# Side-chain changes in a minibinder against a UspA family protein

The site on this target, a nucleotide-binding universal stress UspA family protein from Flavobacteriaceae, poses a mixed chemical problem. Nonpolar side chains lie among acidic and other polar ones, so a binder must cover the former without stranding the latter. All complexes here were modeled, and every binding outcome is a prediction rather than a measurement.

Target sequence: MPKHILLPTDFSDNALSAAIYTLKLYKEEQCTFHFLHSSKLHTSSMSSMSNKLARVLAEKARKELDELKAKVERDYANEKHTFEVILSTNDLHSLIEVVVEKENIDLIVIGTKGETKAKEILFGSNTVNIIKQVKNCPILVIPNKYDFVKPEQIAFPTDFNRIYGDELLPLKQLADLNSSKIRIVHINNEDDISESQKQNLALLEMSLEHYDYGFNWMPNYDRKAKAIQDFIEDFKINILVMVNYKHSFIENIIKEPIITNISFHPTVPFLVIPQN

Starting design: DEEDEEFIEEAEEILEEFVKANAKELKKGASSKEEARKAYKKFKKLYEEAARALIKLLKKTKDEETRDRLFKILKKLHKLMKKIRKEFKEKIN

Backbone model:
Amino acid sequence: MPKHILLPTDFSDNALSAAIYTLKLYKEEQCTFHFLHSSKLHTSSMSSMSNKLARVLAEKARKELDELKAKVERDYANEKHTFEVILSTNDLHSLIEVVVEKENIDLIVIGTKGETKAKEILFGSNTVNIIKQVKNCPILVIPNKYDFVKPEQIAFPTDFNRIYGDELLPLKQLADLNSSKIRIVHINNEDDISESQKQNLALLEMSLEHYDYGFNWMPNYDRKAKAIQDFIEDFKINILVMVNYKHSFIENIIKEPIITNISFHPTVPFLVIPQN
Amino acid sequence: DEEDEEFIEEAEEILEEFVKANAKELKKGASSKEEARKAYKKFKKLYEEAARALIKLLKKTKDEETRDRLFKILKKLHKLMKKIRKEFKEKIN
């Protein structure tokens, strides 16, 4: 059965770069790619001028979507890939939720670094809102202008406080694409984990038994974002994977970016898995 | 404590069904390497389903003693699947 991948776009070079990365990542997989655009017009007026502006913007968006589809069909032709377009006047978040359910979307892929640098974390406001609100689909965030590199190494940070079940499926599927090594990363010494955490670690090992995986223990919990970024560089990580659960590292970063004053901007694609 | 014992009974039933399925396939036998591969693929899928179900029970469990018992049942399932995998490798080599 083909995978269904949702590619929200604002027609920026960043959005195109994220789409191209995804086409290359799934080169050997049968996929349907859904380019999605929200042309919602924010106006407080119901005047005929507002209606005319809305029609003009929708017409332009339709044309740009058709051109994007034609471009990828021409430049990235693949017998395993089919392309669809979705245009709506609904707001982006609501549109994504509806489409994920209706089209049985397996993955959402979005670009980063279209945001204002003075007011934003690594992720733009749309990206943060999608991560906060979409709970039924994994989200892959692609760095600005990231050239495709075959993902040989995947980092999976965990505190071992949770039992992982079906949440690991997106990680496993990602590793299957290129027979990637999974690097399990824990901030703290191995000797400092509880008996409950040891059981959860054993469960993780059982689940990853058929995968190439290893453990990396990192000190310095108070600087978790920096430690993760250093790990990515030192171990040449190609993709970062985290599960977004209540009170997790990623939830704290997304919900309260100003409070933490933490500069978290991964230089590699970042897969955010919703909690089951 | 009645809820906790229900979780244990369900977990033991999951393990028992896996053991029964394995015993049934052993009685049928495999006359070729292709039949052995098909049987192993079936058990791999059955193992994945059983392990998923046991993990869901572990996630529901709040009592530490019950969690330890469920964890032991899952380890038994895992150990049995490793034994099946080893036997399969011997048949195709």

The 93-residue helical binder initially used helices 2 and 3 to reach the target's helical residues L203 and M206, its acidic D166, E167 and E209, and their neighbors. Every change was made to the binder and compared with the current lead, at first the starting design.

## Trial 1: L58V, K59R, K75Y, H78Y

Together, L58V, K59R, K75Y and H78Y were predicted to be strongly affinity-reducing. Binder L58 had rested against target L203, K59 had met I163 and E167, and K75 and H78 had covered M206, with H78 also hydrogen-bonding to E209. The variant could not be placed reliably on the target, so no single cause could be identified. The starting design was kept.

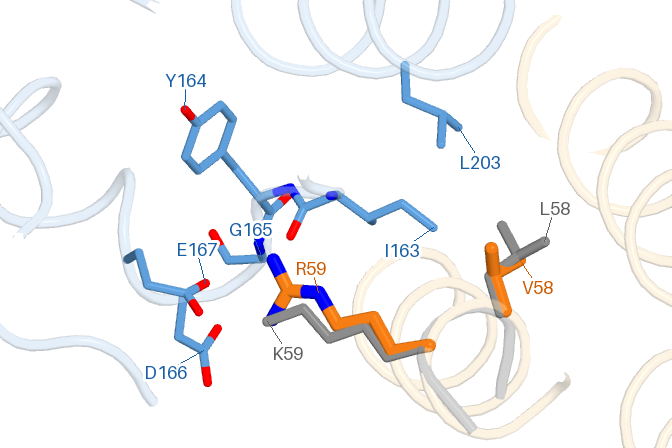
K59R and L58V, with the variant overlaid on the earlier pose near target I163, E167 and L203; old side chains are gray, new ones orange and target residues blue. Each close-up shows one of several predicted models, with close polar atoms joined by dashes; the text counts only contacts that most of the models share.

## Trial 2: K62E

In predicted binding, K62E left the design on par with the current lead. Neither side chain at this loop position maintained contact with the target, which probably explains why reversing the charge mattered little. The change was dropped.

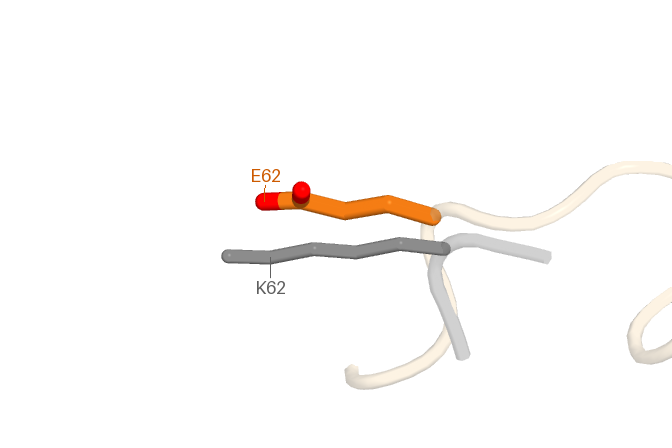
K62E, with no target residue close enough to draw.

## Trial 3: K82R

K82R left modeled binding essentially unchanged. On helix 3, lysine had only grazed target E209, whereas arginine lay against it and formed a salt bridge. Binder R85 lost its own bridge to E209, suggesting that the acid had merely switched partners. K82 was retained.

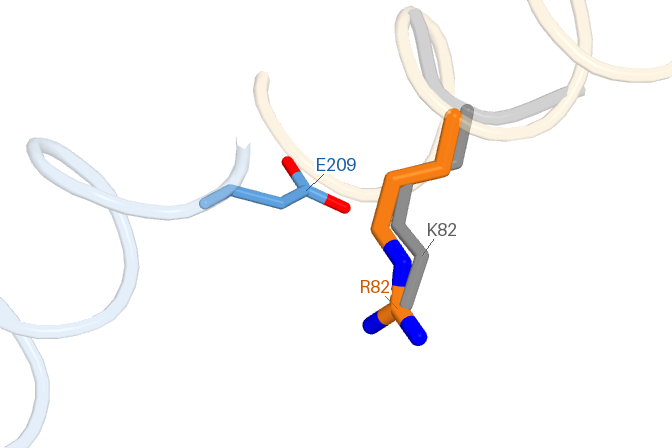
K82R beside target E209.

## Trial 4: N93A

Put simply, N93A was expected to make the binder stick about as before. The final residue of the chain had no lasting target contact in either form, and the change was set aside.

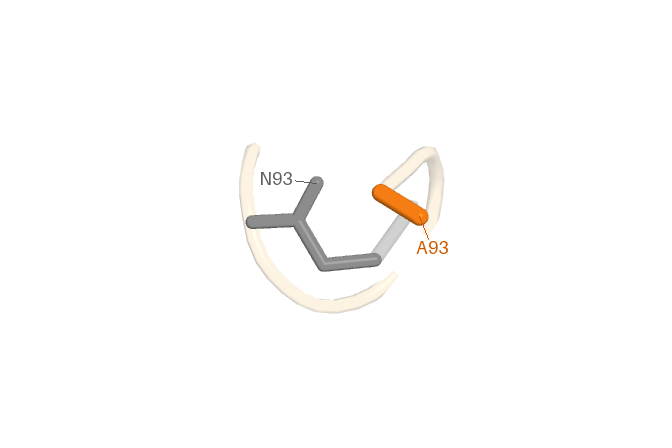
N93A, with no target residue within drawing range.

## Trial 5: K75I

The K75I variant's predicted engagement with the target remained steady. Both side chains lay against target M206 from helix 3, so the nonpolar stem of lysine may already have supplied what isoleucine offered. New contacts from binder I55 to target L203 and binder R67 to target S196 brought no clear benefit, and K75 stayed.

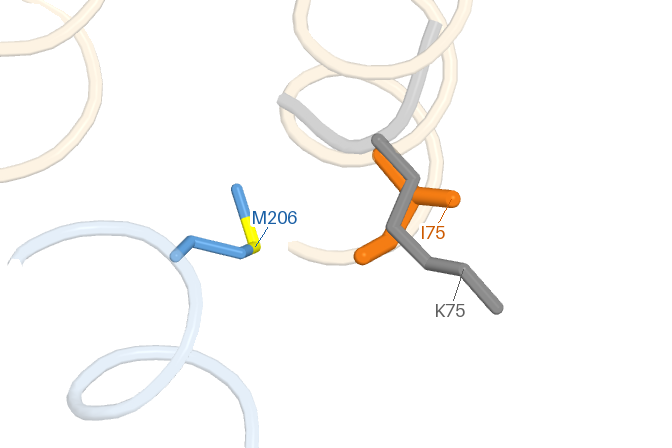
K75I beside target M206.

## Trial 6: D68Q

The D68Q variant was predicted to bind far better. Both residues hydrogen-bonded to target Q199 from helix 3, but glutamine is longer and neutral, and can donate as well as accept such bonds. That may have let the binder settle differently, although the local contact alone did not explain the gain.

On helix 2, binder K44 now touched target H210, while Y47 met E209 and hydrogen-bonded to the M206 backbone. Binder R52 lost its packing with target D166, L74 left L203, and R85 lost its hydrogen bond to H210. This variant became the current lead.

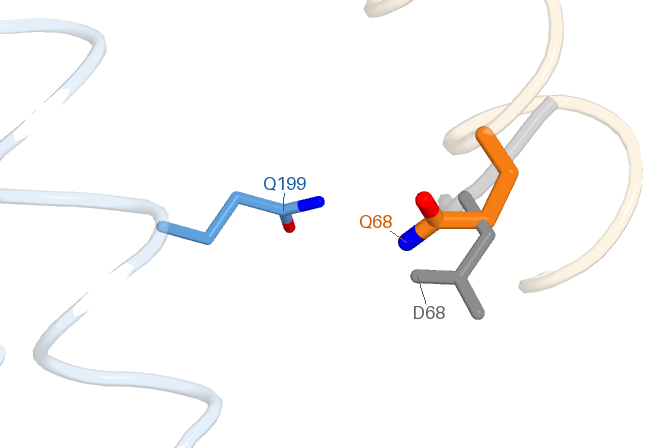
D68Q beside target Q199.

## Trial 7: K56R

K56R was computed to be affinity-enhancing. This helix 2 position formed a salt bridge with target D166 both before and after, and arginine's broad guanidinium group may have paired better with the carboxylate. Binder E48 also traded a hydrogen bond with target H210 for packing. K56R joined D68Q in the current lead.

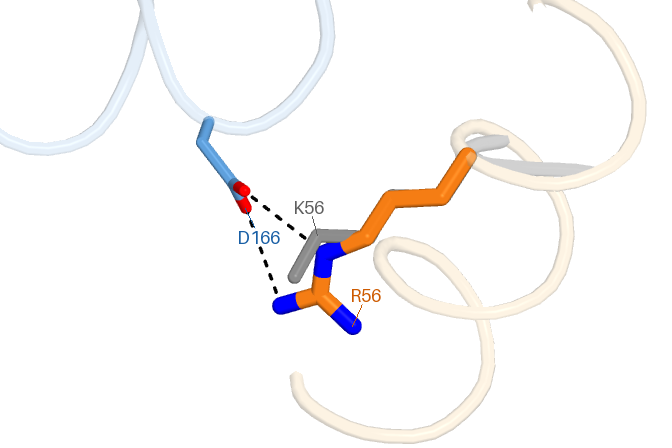
K56R beside target D166.

## Trial 8: D4E

For binding the target, D4E made the design about equal to the current lead in the model. It lengthened an acidic side chain on helix 1 that had no persistent target contact either way, and it was not adopted.

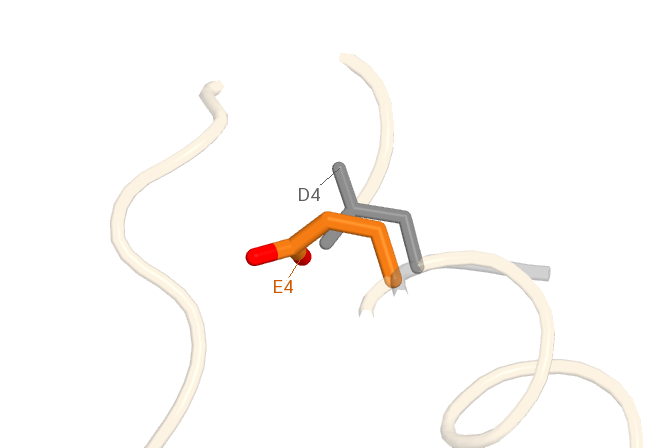
D4E, with no target residue near enough to show.

## Trial 9: R56P, L58F, Q68P, R85F

R56P, L58F, Q68P and R85F greatly weakened predicted binding. The original binder residues had engaged target D166, L203, Q199 and E209, respectively, and the variant had no dependable bound arrangement. Prolines plausibly disrupted both interface helices, and phenylalanine at position 85 could not form a salt bridge, but these effects were not separated. The current lead stood.

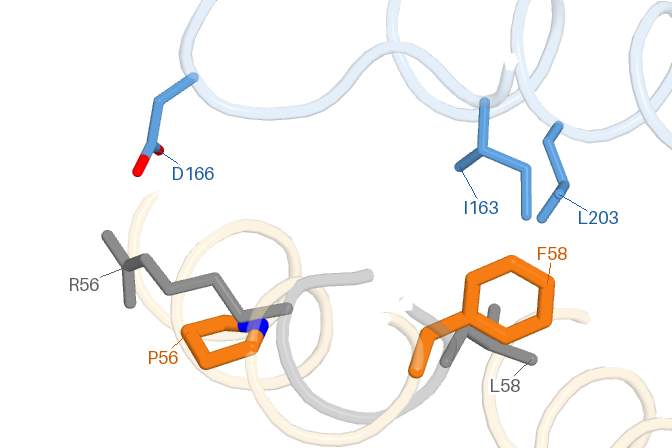
L58F and R56P, with the variant overlaid on the earlier pose near target I163, D166 and L203.

## Trial 10: E48D, L74E, K75A, K82Y

In short, E48D, L74E, K75A and K82Y were expected to make the binder stick far less tightly. The shorter D48 hydrogen-bonded to target H210 but lacked the salt bridge to K172. Binder E74 put a charge against the nonpolar target M206, while A75 and Y82 made no stable contact. Binder F71 also left M206, Y47 left H210, and R52 left L169. Poorer coverage of the methionine may have contributed, and none of the changes was kept.

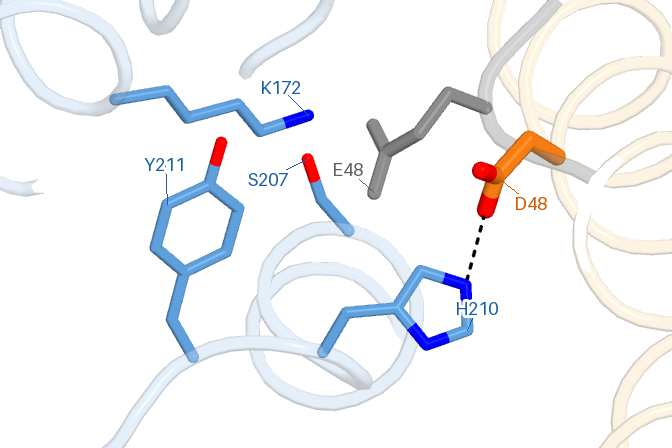
E48D near target K172, S207, H210 and Y211.

## Trial 11: K44M, I55Q, L58Y, L74F

With K44M, I55Q, L58Y and L74F, modeled engagement faded sharply. Binder M44 still touched target H210, and Q55 met G165 and hydrogen-bonded to the Y164 backbone. Binder Y58 added I163 and Q199 to its L203 contact, and F74 spanned L203 and M206, although M81 left H210.

The largely expanded contacts did not explain the outcome. Crowding by the aromatic rings or burial of the glutamine were possible causes. The current lead was unchanged.

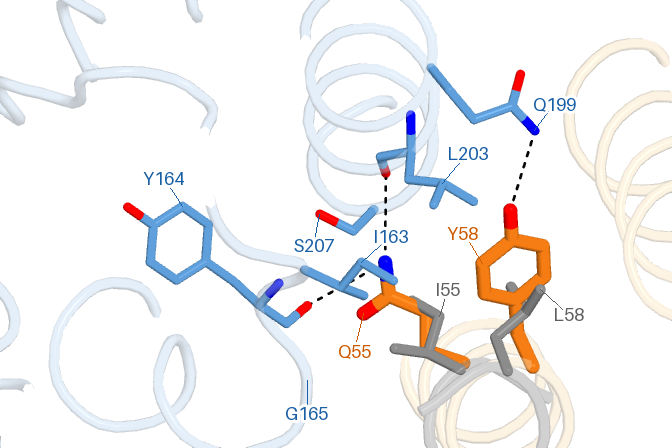
I55Q and L58Y near target I163, Y164, G165, Q199 and L203.

## Trial 12: R52I

The R52I variant was predicted to bind worse. On helix 2, arginine had formed a salt bridge with target D166 and touched L169, whereas isoleucine only lay against G165 and D166. The lost charge pair may have gone uncompensated, and isoleucine's branching near the backbone is less suited to a helix. R52 remained.

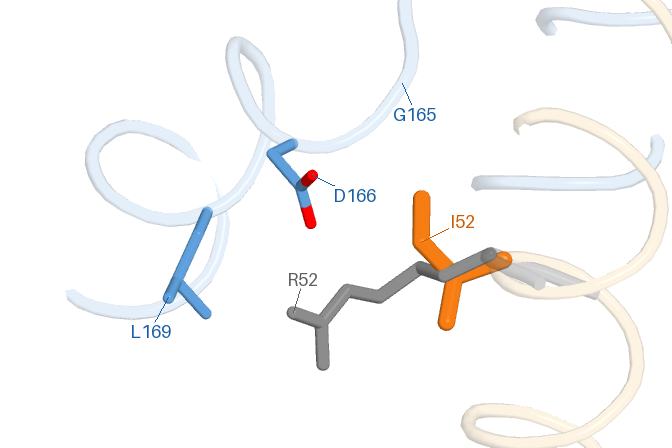
R52I near target G165, D166 and L169.

## Trial 13: R52F

R52F was modeled as strongly affinity-reducing. The ring reached target G165, L169 and K172 but gave up D166. Binder R85 lost its hydrogen bond to the target's E209 backbone, and E48 went from packing with H210 to hydrogen-bonding with it. A bulky, rigid ring may have shifted the interface, and the change was discarded.

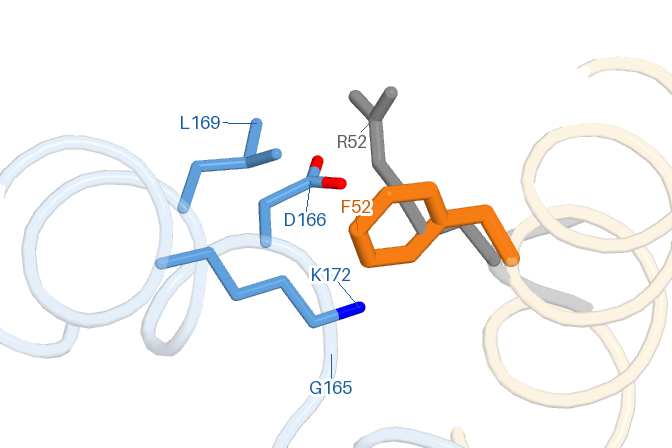
R52F near target G165, D166, L169 and K172.

## Trial 14: R52L, K59M, L74A, R85K

In predicted binding, R52L, K59M, L74A and R85K made the design superior to the current lead. Binder L52 touched target G165 and D166, just as I52 had, so the salt bridge at this position was not indispensable. Leucine may have suited the helix better, or the other changes may have offset a cost. Binder M59 kept target I163 but lost the E167 bridge, A74 still met M206, and K85 preserved the interactions with E209.

Binder Y47 and A51 gained packing against target M206 as F71 and K75 lost it. Binder Y40 gained a hydrogen bond to H210, while E48 stopped packing there. The smaller alanine possibly let the helices reseat around the methionine, but no change could be credited alone. All were carried forward.

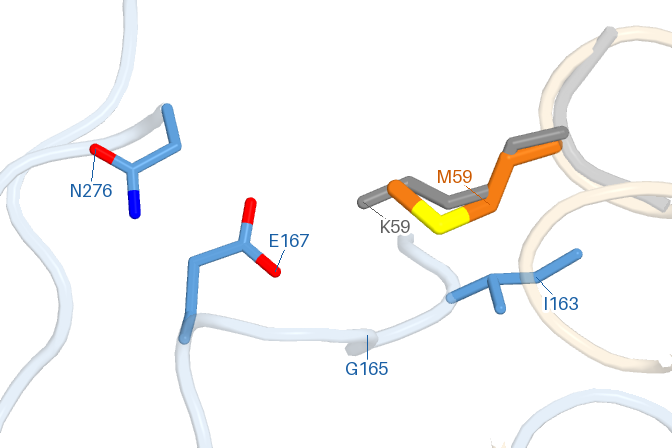
K59M near target I163, G165, E167 and N276.

## Trial 15: K85H

K85H left expected binding about the same. Histidine lost the salt bridge and backbone hydrogen bond to target E209, and binder Y40 lost its bond to H210. These interactions apparently contributed little net affinity in the model, perhaps because water competed for them. K85 was retained.

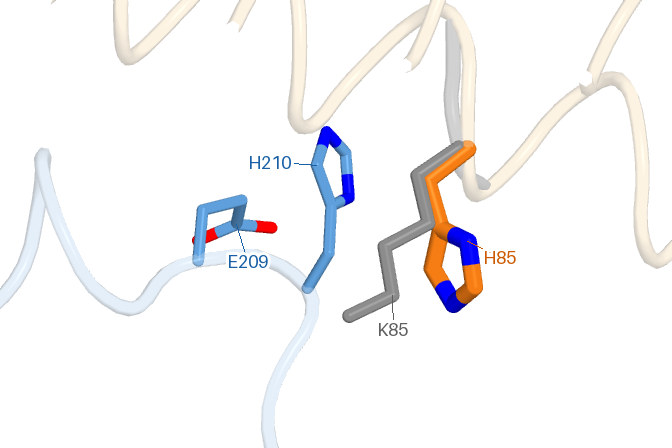
K85H near target E209 and H210.

## Trial 16: Y47I, R56Y, K82R, K85E

Put plainly, Y47I, R56Y, K82R and K85E were predicted to make the binder stick much less tightly. Binder Y47 had spanned target M206, E209 and H210, R56 had paired with D166, and K82 and K85 had met E209. No trustworthy complex emerged. Losing the tyrosine, losing the arginine or placing an acid near E209 could each have contributed. The current lead was kept.

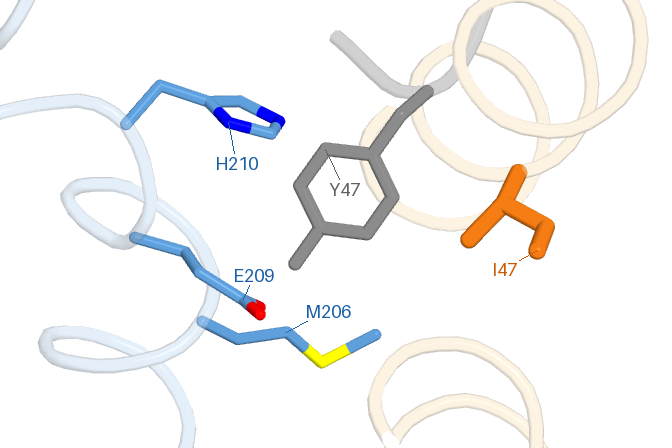
Y47I near target M206, E209 and H210.

## Final design

The best design came from trial 14 and carried R52L, K56R, K59M, D68Q, L74A and R85K. Its interface was modeled with confidence, and it was predicted to bind far better than the starting design.

Final sequence: DEEDEEFIEEAEEILEEFVKANAKELKKGASSKEEARKAYKKFKKLYEEAALALIRLLMKTKDEETRQRLFKIAKKLHKLMKKIKKEFKEKIN

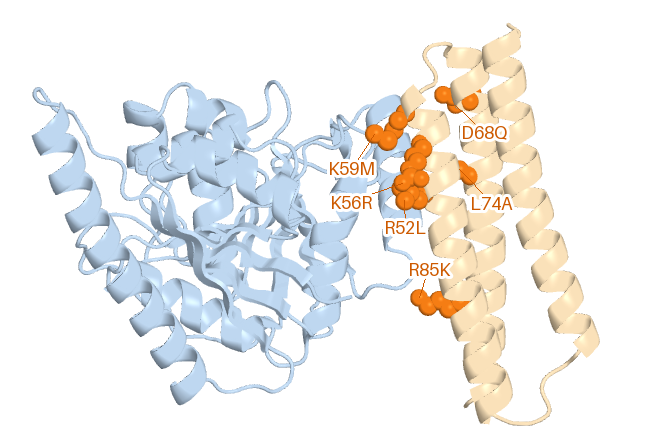
The final complex, with the target pale blue, the binder pale orange and side chains that differ from the start as orange spheres.

## What the predictions favor at this site

The clearest preferences were glutamine at binder position 68, facing target Q199, and arginine at 56, facing D166. The preferred interface also surrounded target M206 with binder Y47, A51, I55, A74 and H78, covered L203 with L58 and F71, and met I163 with M59. At its polar margin, binder E48 paired with target K172, and Y47 and H78 reached E209. These further side chains were not tested singly.

At binder position 52, the predictions disfavored isoleucine and especially phenylalanine, while leucine was accepted alongside other changes. Combinations containing helix prolines, a charge at 74 or aromatic rings at 58 fared poorly and appear best avoided. Changes away from the interface, or adjustments to salt bridges with target E209, offered little predicted gain.